The binding site on UPF0237 protein HMPREF0373_02512, from Bacillota, poses a mixed chemical problem. Its strands display greasy side chains among polar and charged ones, and beside them lies a helical stretch rich in methionine and other hydrophobic residues. A nanobody has to cover the nonpolar surface without leaving the polar groups unpaired. All structures and effects here are predicted, and none rests on binding measurements.

Target sequence, possibly a single domain: MRENTMEKTTDKTIITVVGKDTVGIIAKVCTYLASNSINVLDISQTIVQDFFNMMMIVDMSSSAKPFADCVKELEQLGEEIGVKIRCQREEIFDMMHRI

Starting nanobody: QVQLVESGGGSVQAGGSLRLSCVASGDTRFVQIMGWFRQAPGKEREGVAALMTVTGRTYYADSVKGRFTVSLDNAKNTVYLQMNSLKPEDTALYYCAALAISMDEEHAGELYIYWGQGTQVTVSA

Structure prediction before any mutation:
């Protein structure tokens, strides 16, 4: 858990989506996020050597479900789509949080 | 897989300027964020500025907004930190960092952070 001293404490999470570029990846992921009251703060997406690569920064502070449940459901959604979806909290996220 | 080398640190008087550079080498294709952190003696490392490499969106700590500018030269794989109106409080060891998505089969989609060695910035009153 992050320290209570961080200004504008939010449950920011980085979601990565990588895999073969198939129809509807972005739509399916964003639909899941919206359905769980997870706000998208930033999105970066590109194709690298025929692979779909997406990084999302999301705010889970108002999430309908606990973080661990969202992680499991997103990973399962990835399996259904045929991509790898991961949720992480990283040191770079701390930099953005304090900025 | 990604190596980061900072340069451009030094000593300046308050109100002065410095430009830090960070050259990225190795497999930079999957680097998503590049940024700068700093650590003053006896303090925790803190974020200074960051740039999303695909979109160019930038982020700044409140303490440096309006004074510092982060930018990227894709042709040189180099991120810069232009530091203007420097204050003694900006004295710190400045680190370049890169956040990359792993394409390793076993770790696909995981984020890794790579760090440079740091470059010292000293601002005298």
């Amino acid at each position: 858990m992050r320290e209570n001293t961080m200004e504008k404490t939010t449950d920011k999470t980085i979601i990565t989506v990588v895999g073969k570029d198939t129809v509807g990846i972005i739509a399916k992921v964003c639909t899941y996020l919206a359905s769980n009251s997870i706000n998208v703060l930033d999105i970066s997406q590109t194709i690298v050597q025929d692979f779909f690569n997406m990084m999302m920064i999301v705010d889970m502070s108002s999430s309908a479900k606990p973080f661990a449940d969202c992680v499991k459901e997103l990973e399962q959604l990835g399996e259904e789509i045929g991509v790898k979806i991961r949720c992480q909290r990283e040191e770079i996220f701390d930099m953005m949080h304090r900025i | 897989q990604v190596q980061l080398v900072e340069s451009g640190g030094g000593s300046v008087q308050a109100g002065g300027s410095l430009r830090l550079s960070c050259v990225a080498s190795g497999d930079t294709r999957f680097v998503q964020i590049m940024g700068w952190f700093r650590q003053a003696p006896g303090k925790e490392r803190e974020g200074v500025a960051a740039l999303m490499t695909v979109t160019g969106r930038t982020y700044y700590a409140d303490s440096v907004k309006g004074r510092f500018t982060v930018s990227l030269d894709n042709a040189k794989n180099t991120v810069y930190l232009q530091m203007n109106s420097l204050k003694p409080e900006d004295t710190a060891l400045y680190y370049c960092a890169a956040l990359a998505i792993s394409m390793d089969e076993e770790h696909a989609g995981e984020l890794y952070i790579y760090w440079g060695q740091g470059t010292q910035v000293t601002v005298s009153a």

Numbering is sequential along each chain and follows no antibody scheme. Changes are always in the binder. Each trial is compared with the reference, the best design up to that point.

## Trial 1: CDR1

F30->L/Q32->H alters F30, which rests on target V48 and N53, and Q32, which lies against M55. The pair comes out ahead in the prediction and becomes the reference. L30 keeps the V48 contact, while H32 hydrogen-bonds to target S44 and N53 and contacts M54 and M55. A ring that both packs and hydrogen-bonds plausibly suits this mixed surface, though the two changes are not separated.

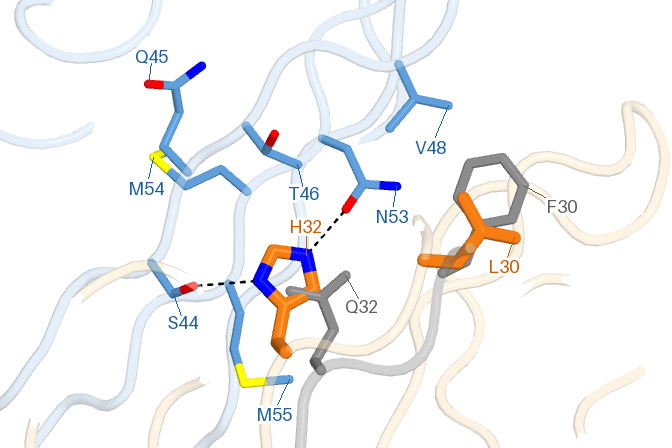
Q32->H and F30->L near target S44, V48, N53 and M55, with old side chains gray, new ones orange and target residues blue. These views use one predicted model apiece and draw its polar contacts as dashes; the text goes by what most predictions agree on, which may be fewer bonds.

## Trial 2: CDR1 and CDR3

H32->Q/G109->M replaces the histidine bonded to target S44 and N53, and a glycine whose backbone bonds to T16 and Q88. Predicted affinity falls sharply. In a different pose, Q32 loses S44, and M109 meets target V18, G19 and K84 without the backbone bonds. A side chain at 109 may keep the loop from lying close to the strands.

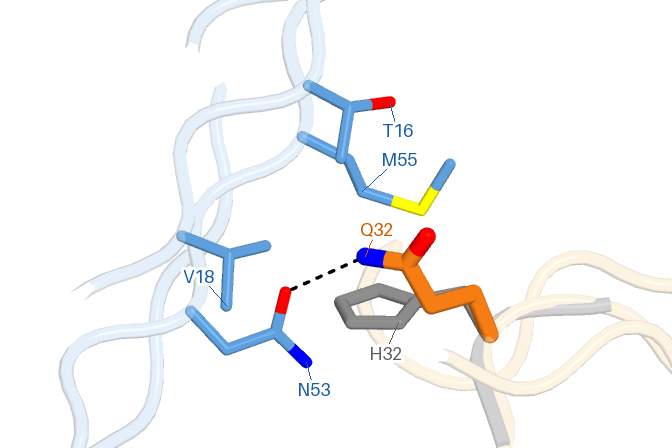
H32->Q near target N53 and M55, with the old binder laid onto the new pose.

## Trial 3: all three CDRs

In I33->L/M52->F/R57->Y/L111->M, I33 starts on target M55, M52 on D42 and S44, R57 in a salt bridge with D42, and L111 on I14, T16 and Q88. The calculation disfavors the set. F52 adds target M55 and I57, but L33 only grazes M55, Y57 cannot form the salt bridge and M111 leaves T16. These losses may together outweigh the added packing.

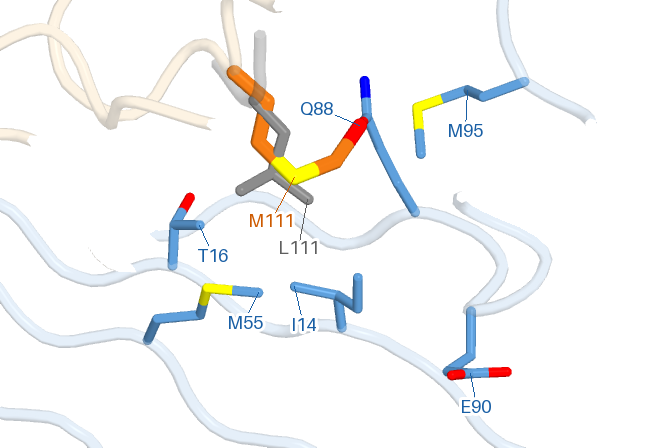
L111->M near target I14, T16 and Q88.

## Trial 4: CDR3

L99->Y/A108->G changes L99, which contacts target M55 and I92, and A108, which touches K84 and bonds through its backbone to R86. Predicted affinity is about unchanged, and the reference stays. The pose shifts, Y99 reaches target I14 and hydrogen-bonds to E90, and G108 nearly loses both partners. Gains and losses may cancel.

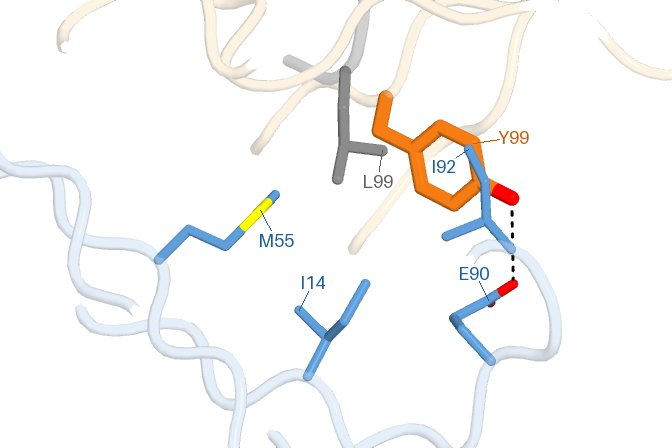
L99->Y near target I14, M55, E90 and I92.

## Trial 5: CDR2 and CDR3

Before T55->Y/I101->V/G109->Y/I113->F, T55 grazes target I43, I101 covers T16, N53 and M55, G109 bonds to T16 and Q88, and I113 touches I92. The variant is inferior by the score. All three new aromatic rings find packing partners, but V101 contacts only target V18, and Y109 loses the Q88 bond. Added bulk apparently does not make up for a poorer fit along the strands.

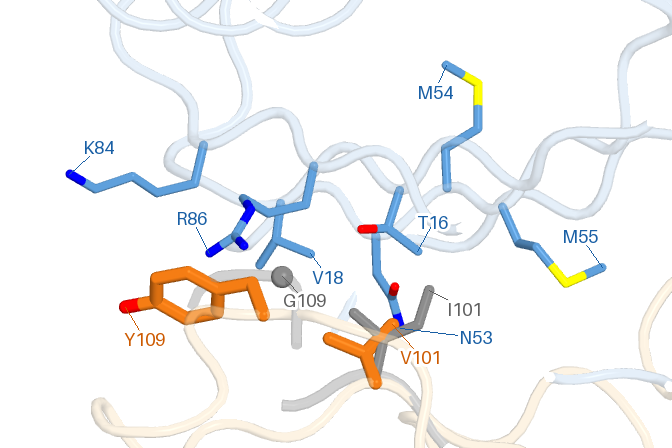
I101->V and G109->Y near target T16, V18, N53, M55 and K84.

## Trial 6: CDR2 and CDR3

V54->T/I113->S swaps V54, at the fringe of target S44, Q45 and T46, and I113, which rests on I92. This is expected to enhance affinity, and both changes enter the reference. In a shifted pose, T54 hydrogen-bonds to target S44 and S113 to the backbone of target I99. Small hydroxyl side chains probably help by pairing with polar groups that hydrocarbons cannot satisfy.

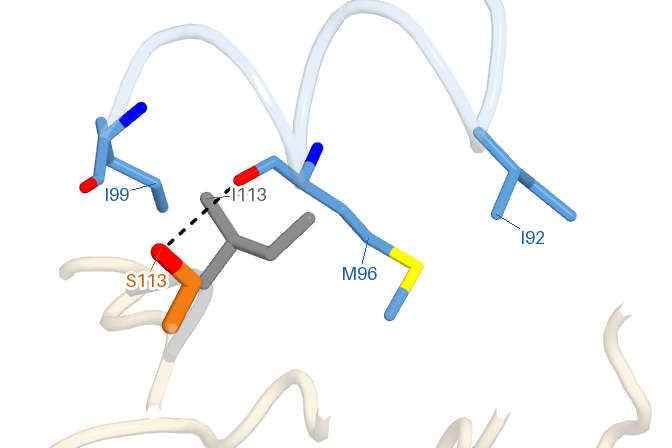
I113->S near target I92, M96 and I99.

## Trial 7: all three CDRs

I33->F/Y59->R/A98->V/Y112->V involves I33, on target M55, I92 and M96, and Y59, on I92 and F93. Binder A98 and Y112 hardly reach the target. The design comes out behind in the prediction. The pose shifts, F33 loses M55, and R59 leaves its hydrophobic partners to sit near target K12. Lost packing and repulsion between like charges are plausible causes.

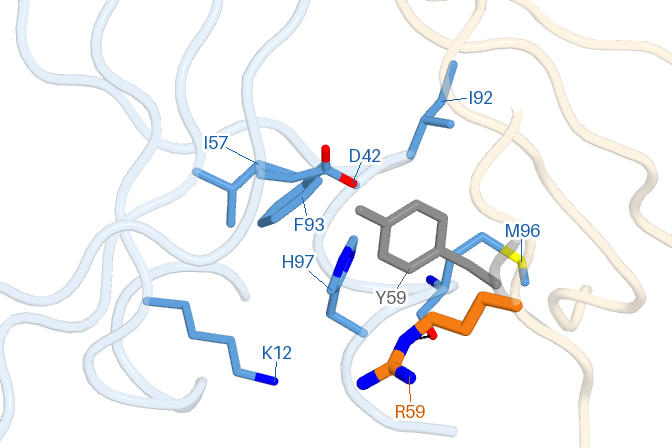
Y59->R near target K12, I92, F93 and H97.

## Trial 8: CDR1 and CDR3

I33->L/L99->I exchanges isomers: binder I33 contacts target M55, I92 and M96, and binder L99 contacts target M55, M95, M96 and I99. The calculation has no clear preference, so neither change is kept. Position 33 loses M96 and position 99 loses M55. Both keep their other partners, which may explain the tolerance.

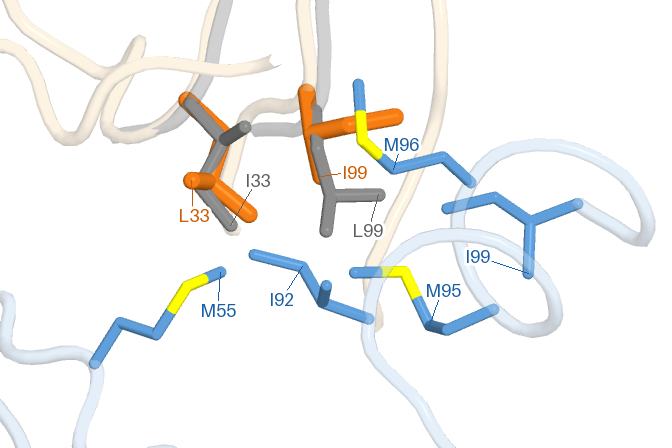
L99->I and I33->L near target M55, I92, M95 and M96.

## Trial 9: all three CDRs

With R29->Q/M52->I/I101->S/S102->M, the outgoing R29 touches target V48, M52 spans D42, S44, M55 and I57, I101 covers T16 and N53 to M55, and S102 skims V18. Predicted affinity falls. I52 retains only target D42, S101 only a hydrogen bond to N53, and Q29 and M102 make little contact. Reduced coverage of the strands is the likely cost.

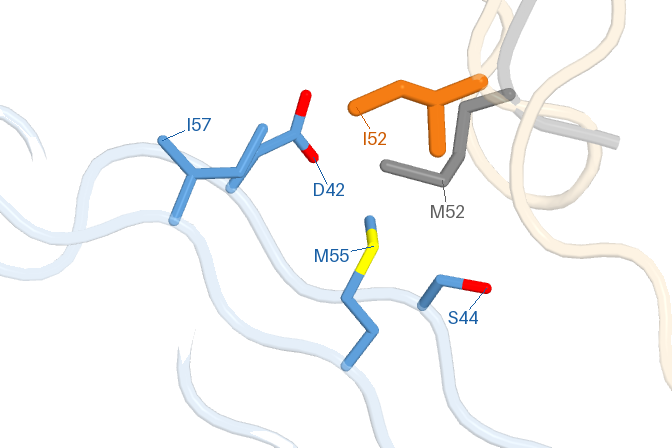
M52->I near target D42, S44, M55 and I57.

## Trial 10: CDR2 and CDR3

T54->I/I101->L replaces the threonine bonded to target S44 and the isoleucine that lies over T16 and N53 to M55. The calculation disfavors the pair. I54 moves to target T46, while L101 gains V18 but loses M54, M55 and a backbone bond to N53. The missing hydroxyl, the altered branching or both could be responsible.

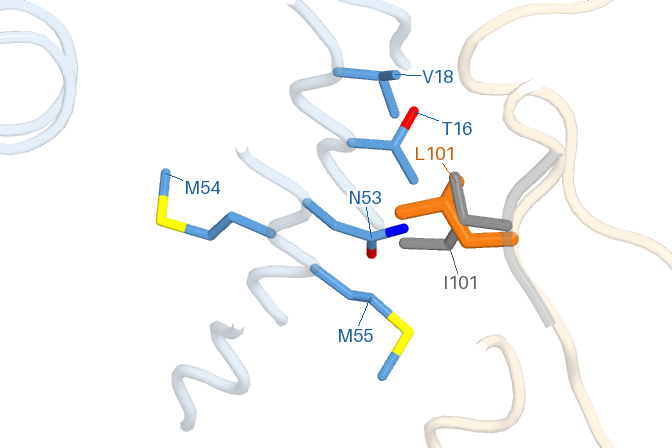
I101->L near target T16, V18, N53, M54 and M55.

## Trial 11: CDR2 and CDR3

A50->D/A97->L enlarges A50, which touches target F93, and A97, which is just within reach of M96. The prediction puts the variant about level with the reference, which is retained. D50 forms a salt bridge with target R98, and L97 meets I92 and M96. However, the pose shifts and binder F37 loses target F93 and H97, perhaps offsetting the gains.

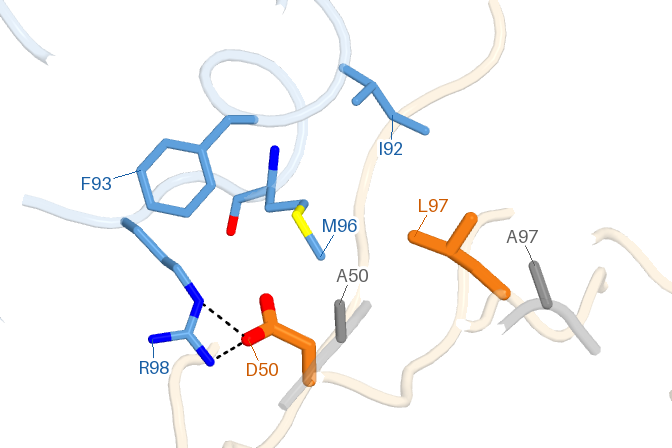
A50->D and A97->L near target I92, F93, M96 and R98.

## Trial 12: CDR1 and CDR3

In H32->Q/A108->L, H32 begins bonded to target N53 and to both the side chain and backbone of S44. A108 touches V18 and K84 and bonds to R86. The changes are expected to reduce affinity. The pose shifts, L108 loses K84, and Q32 again loses S44. The repeat suggests that histidine bridges the strands better, although glutamine is never tested alone.

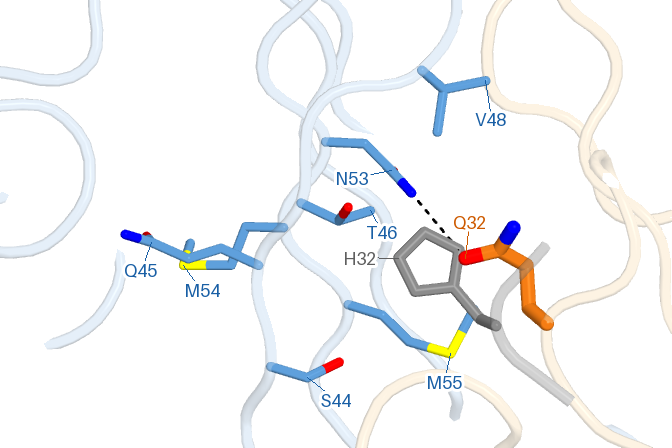
H32->Q near target S44, N53, M54 and M55.

## Trial 13: all three CDRs

R29->S/T55->N/R57->P/L99->T starts from R29 on target V48, T55 grazing D42 and I43, R57 against D42 and bonded to the L41 backbone, and L99 on target M55, M95, M96 and I99. The variant is superior by the score, and all four changes carry forward. N55 bonds to the backbone of target I43, P57 rests on D42, T99 keeps only M95, and S29 makes little contact. The new bond and a proline-stiffened CDR2 may help, but the contacts alone do not explain the gain.

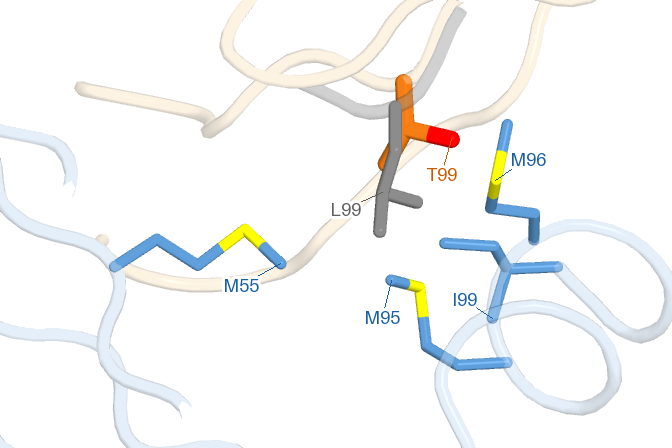
L99->T near target M55, M95, M96 and I99.

## Trial 14: CDR2 and CDR3

Y59->R/E106->D alters Y59, which hydrogen-bonds to target D42 and covers I57, I92 and F93, and E106, which skims R86. The design comes out far behind in the prediction. The pose shifts and D106 has no stable partner. R59 makes a salt bridge with target D42, but again approaches K12 and abandons the hydrophobic patch. An ion pair seems a poor substitute for the ring.

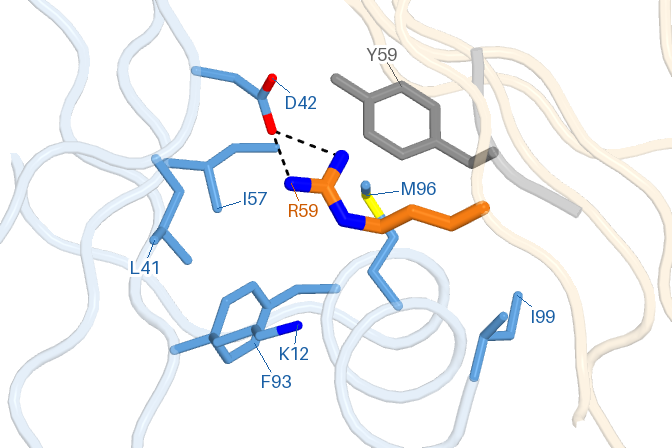
Y59->R near target K12, D42, I57 and F93.

## Trial 15: CDR2 and CDR3

T54->A/I101->R removes the hydroxyl bonded to target S44 and the isoleucine resting on T16, V18 and N53. Predicted affinity drops steeply. No reliable pose emerges, so new contacts cannot be described. A long, charged arginine would probably fit badly in the isoleucine's place, and alanine cannot replace the hydrogen bond.

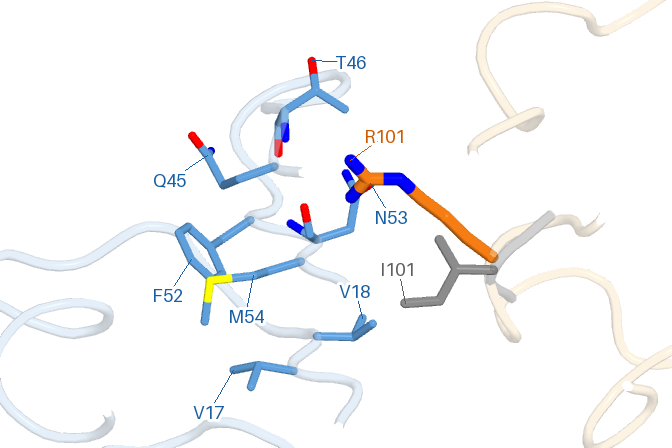
I101->R near target V18, N53 and M54, with the variant laid onto the earlier design's pose.

## Trial 16: all three CDRs

S29->Y/L30->N/Y59->E/S113->Y affects S29, barely in contact, L30 on target V48, Y59 on D42 and the hydrophobic patch, and S113, now bonded to the M96 backbone. The calculation strongly disfavors this set. Y29 gains target T46 and V48, but N30 and E59 scarcely touch anything, and Y113 meets M96 without the bond. Putting polar groups in place of two packing residues probably contributes.

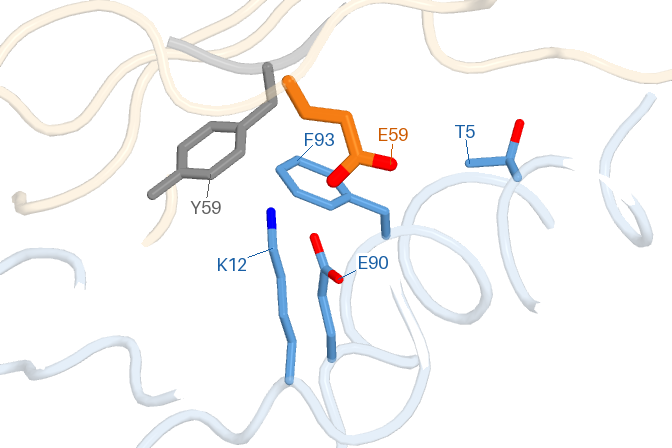
Y59->E near target K12 and F93, with the old binder laid onto the new pose.

## Trial 17: CDR2 and CDR3

Going into N55->S/L111->F/Y112->W/S113->R, N55 and S113 bond to the backbone of target I43 and M96, respectively. L111 contacts T16 and M95, and Y112 grazes target I99. A large reduction in affinity is expected. Both hydrogen bonds vanish, and in a shifted pose F111 meets target I14 and E90 while W112 meets I92. Three larger neighbors may crowd CDR3 out of position.

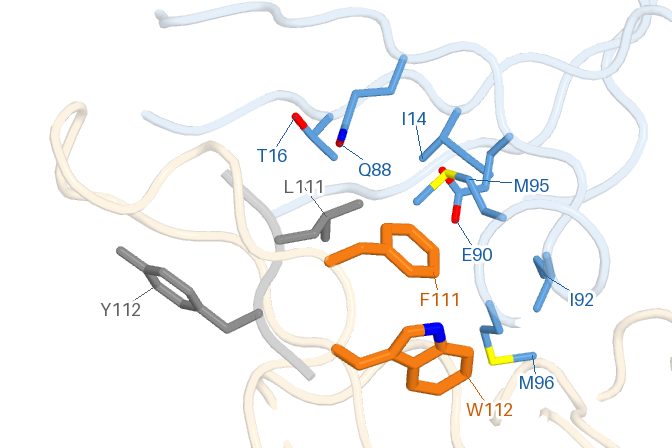
L111->F and Y112->W near target I14, T16, E90, I92 and M95.

## Trial 18: CDR3

E106->Q/S113->R changes E106, at the edge of target R86, and S113, which bonds to the M96 backbone and touches target I99. The variant is far inferior by the score, and its pose is too uncertain to interpret. The site at 113 may need a small residue, but a role for E106 cannot be excluded, since both trials that replace it fare very poorly in the prediction.

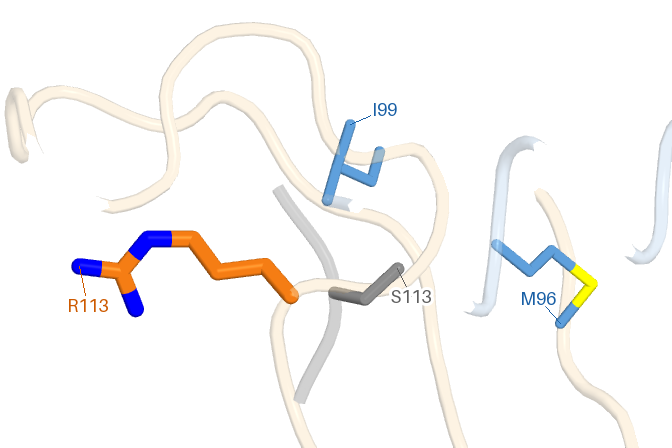
S113->R near target M96 and I99, with the variant laid onto the earlier design's pose.

## What the target wants

The best design is the reference from trial 13, carrying R29->S/F30->L/Q32->H/V54->T/T55->N/R57->P/L99->T/I113->S. It comes out far ahead of the start in the prediction, and its interface is modelled with confidence.

Final nanobody: QVQLVESGGGSVQAGGSLRLSCVASGDTSLVHIMGWFRQAPGKEREGVAALMTTNGPTYYADSVKGRFTVSLDNAKNTVYLQMNSLKPEDTALYYCAATAISMDEEHAGELYSYWGQGTQVTVSA

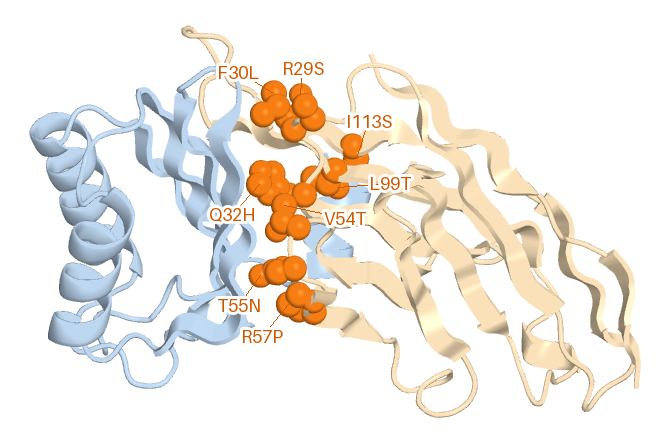
The final complex, with the target pale blue, the binder pale orange and side chains that differ from the start as orange spheres.

Along the strands, the predictions favor compact hydrogen-bonding residues: binder H32 for target S44 and N53, T54 for S44, and N55 for the I43 backbone. Beside them they favor nonpolar coverage, with binder M52 reaching target I57, I101 on T16 and V18, and L30 and M103 on V48. Binder A108 and G109 bond through their backbones to target R86 and T16, and E110 pairs with R86.

On the helical side, the predictions favor a tyrosine at binder 59, which bonds to target D42 while covering I92 and F93, and a small hydroxyl residue at 113 for the target backbone. Binder I33, F37 and L111 supply hydrophobic packing there, while position 99 accepts several side chains.

The calculation disfavors designs with a charge at binder 59, a bulky residue at 109 or 113, glutamine at 32, or any tested replacement of M52, T54, I101 or L111. Because changes always come in groups, these preferences are inferred from patterns across trials. Extra aromatic bulk or a new salt bridge appears not to raise predicted affinity when it disturbs the existing fit.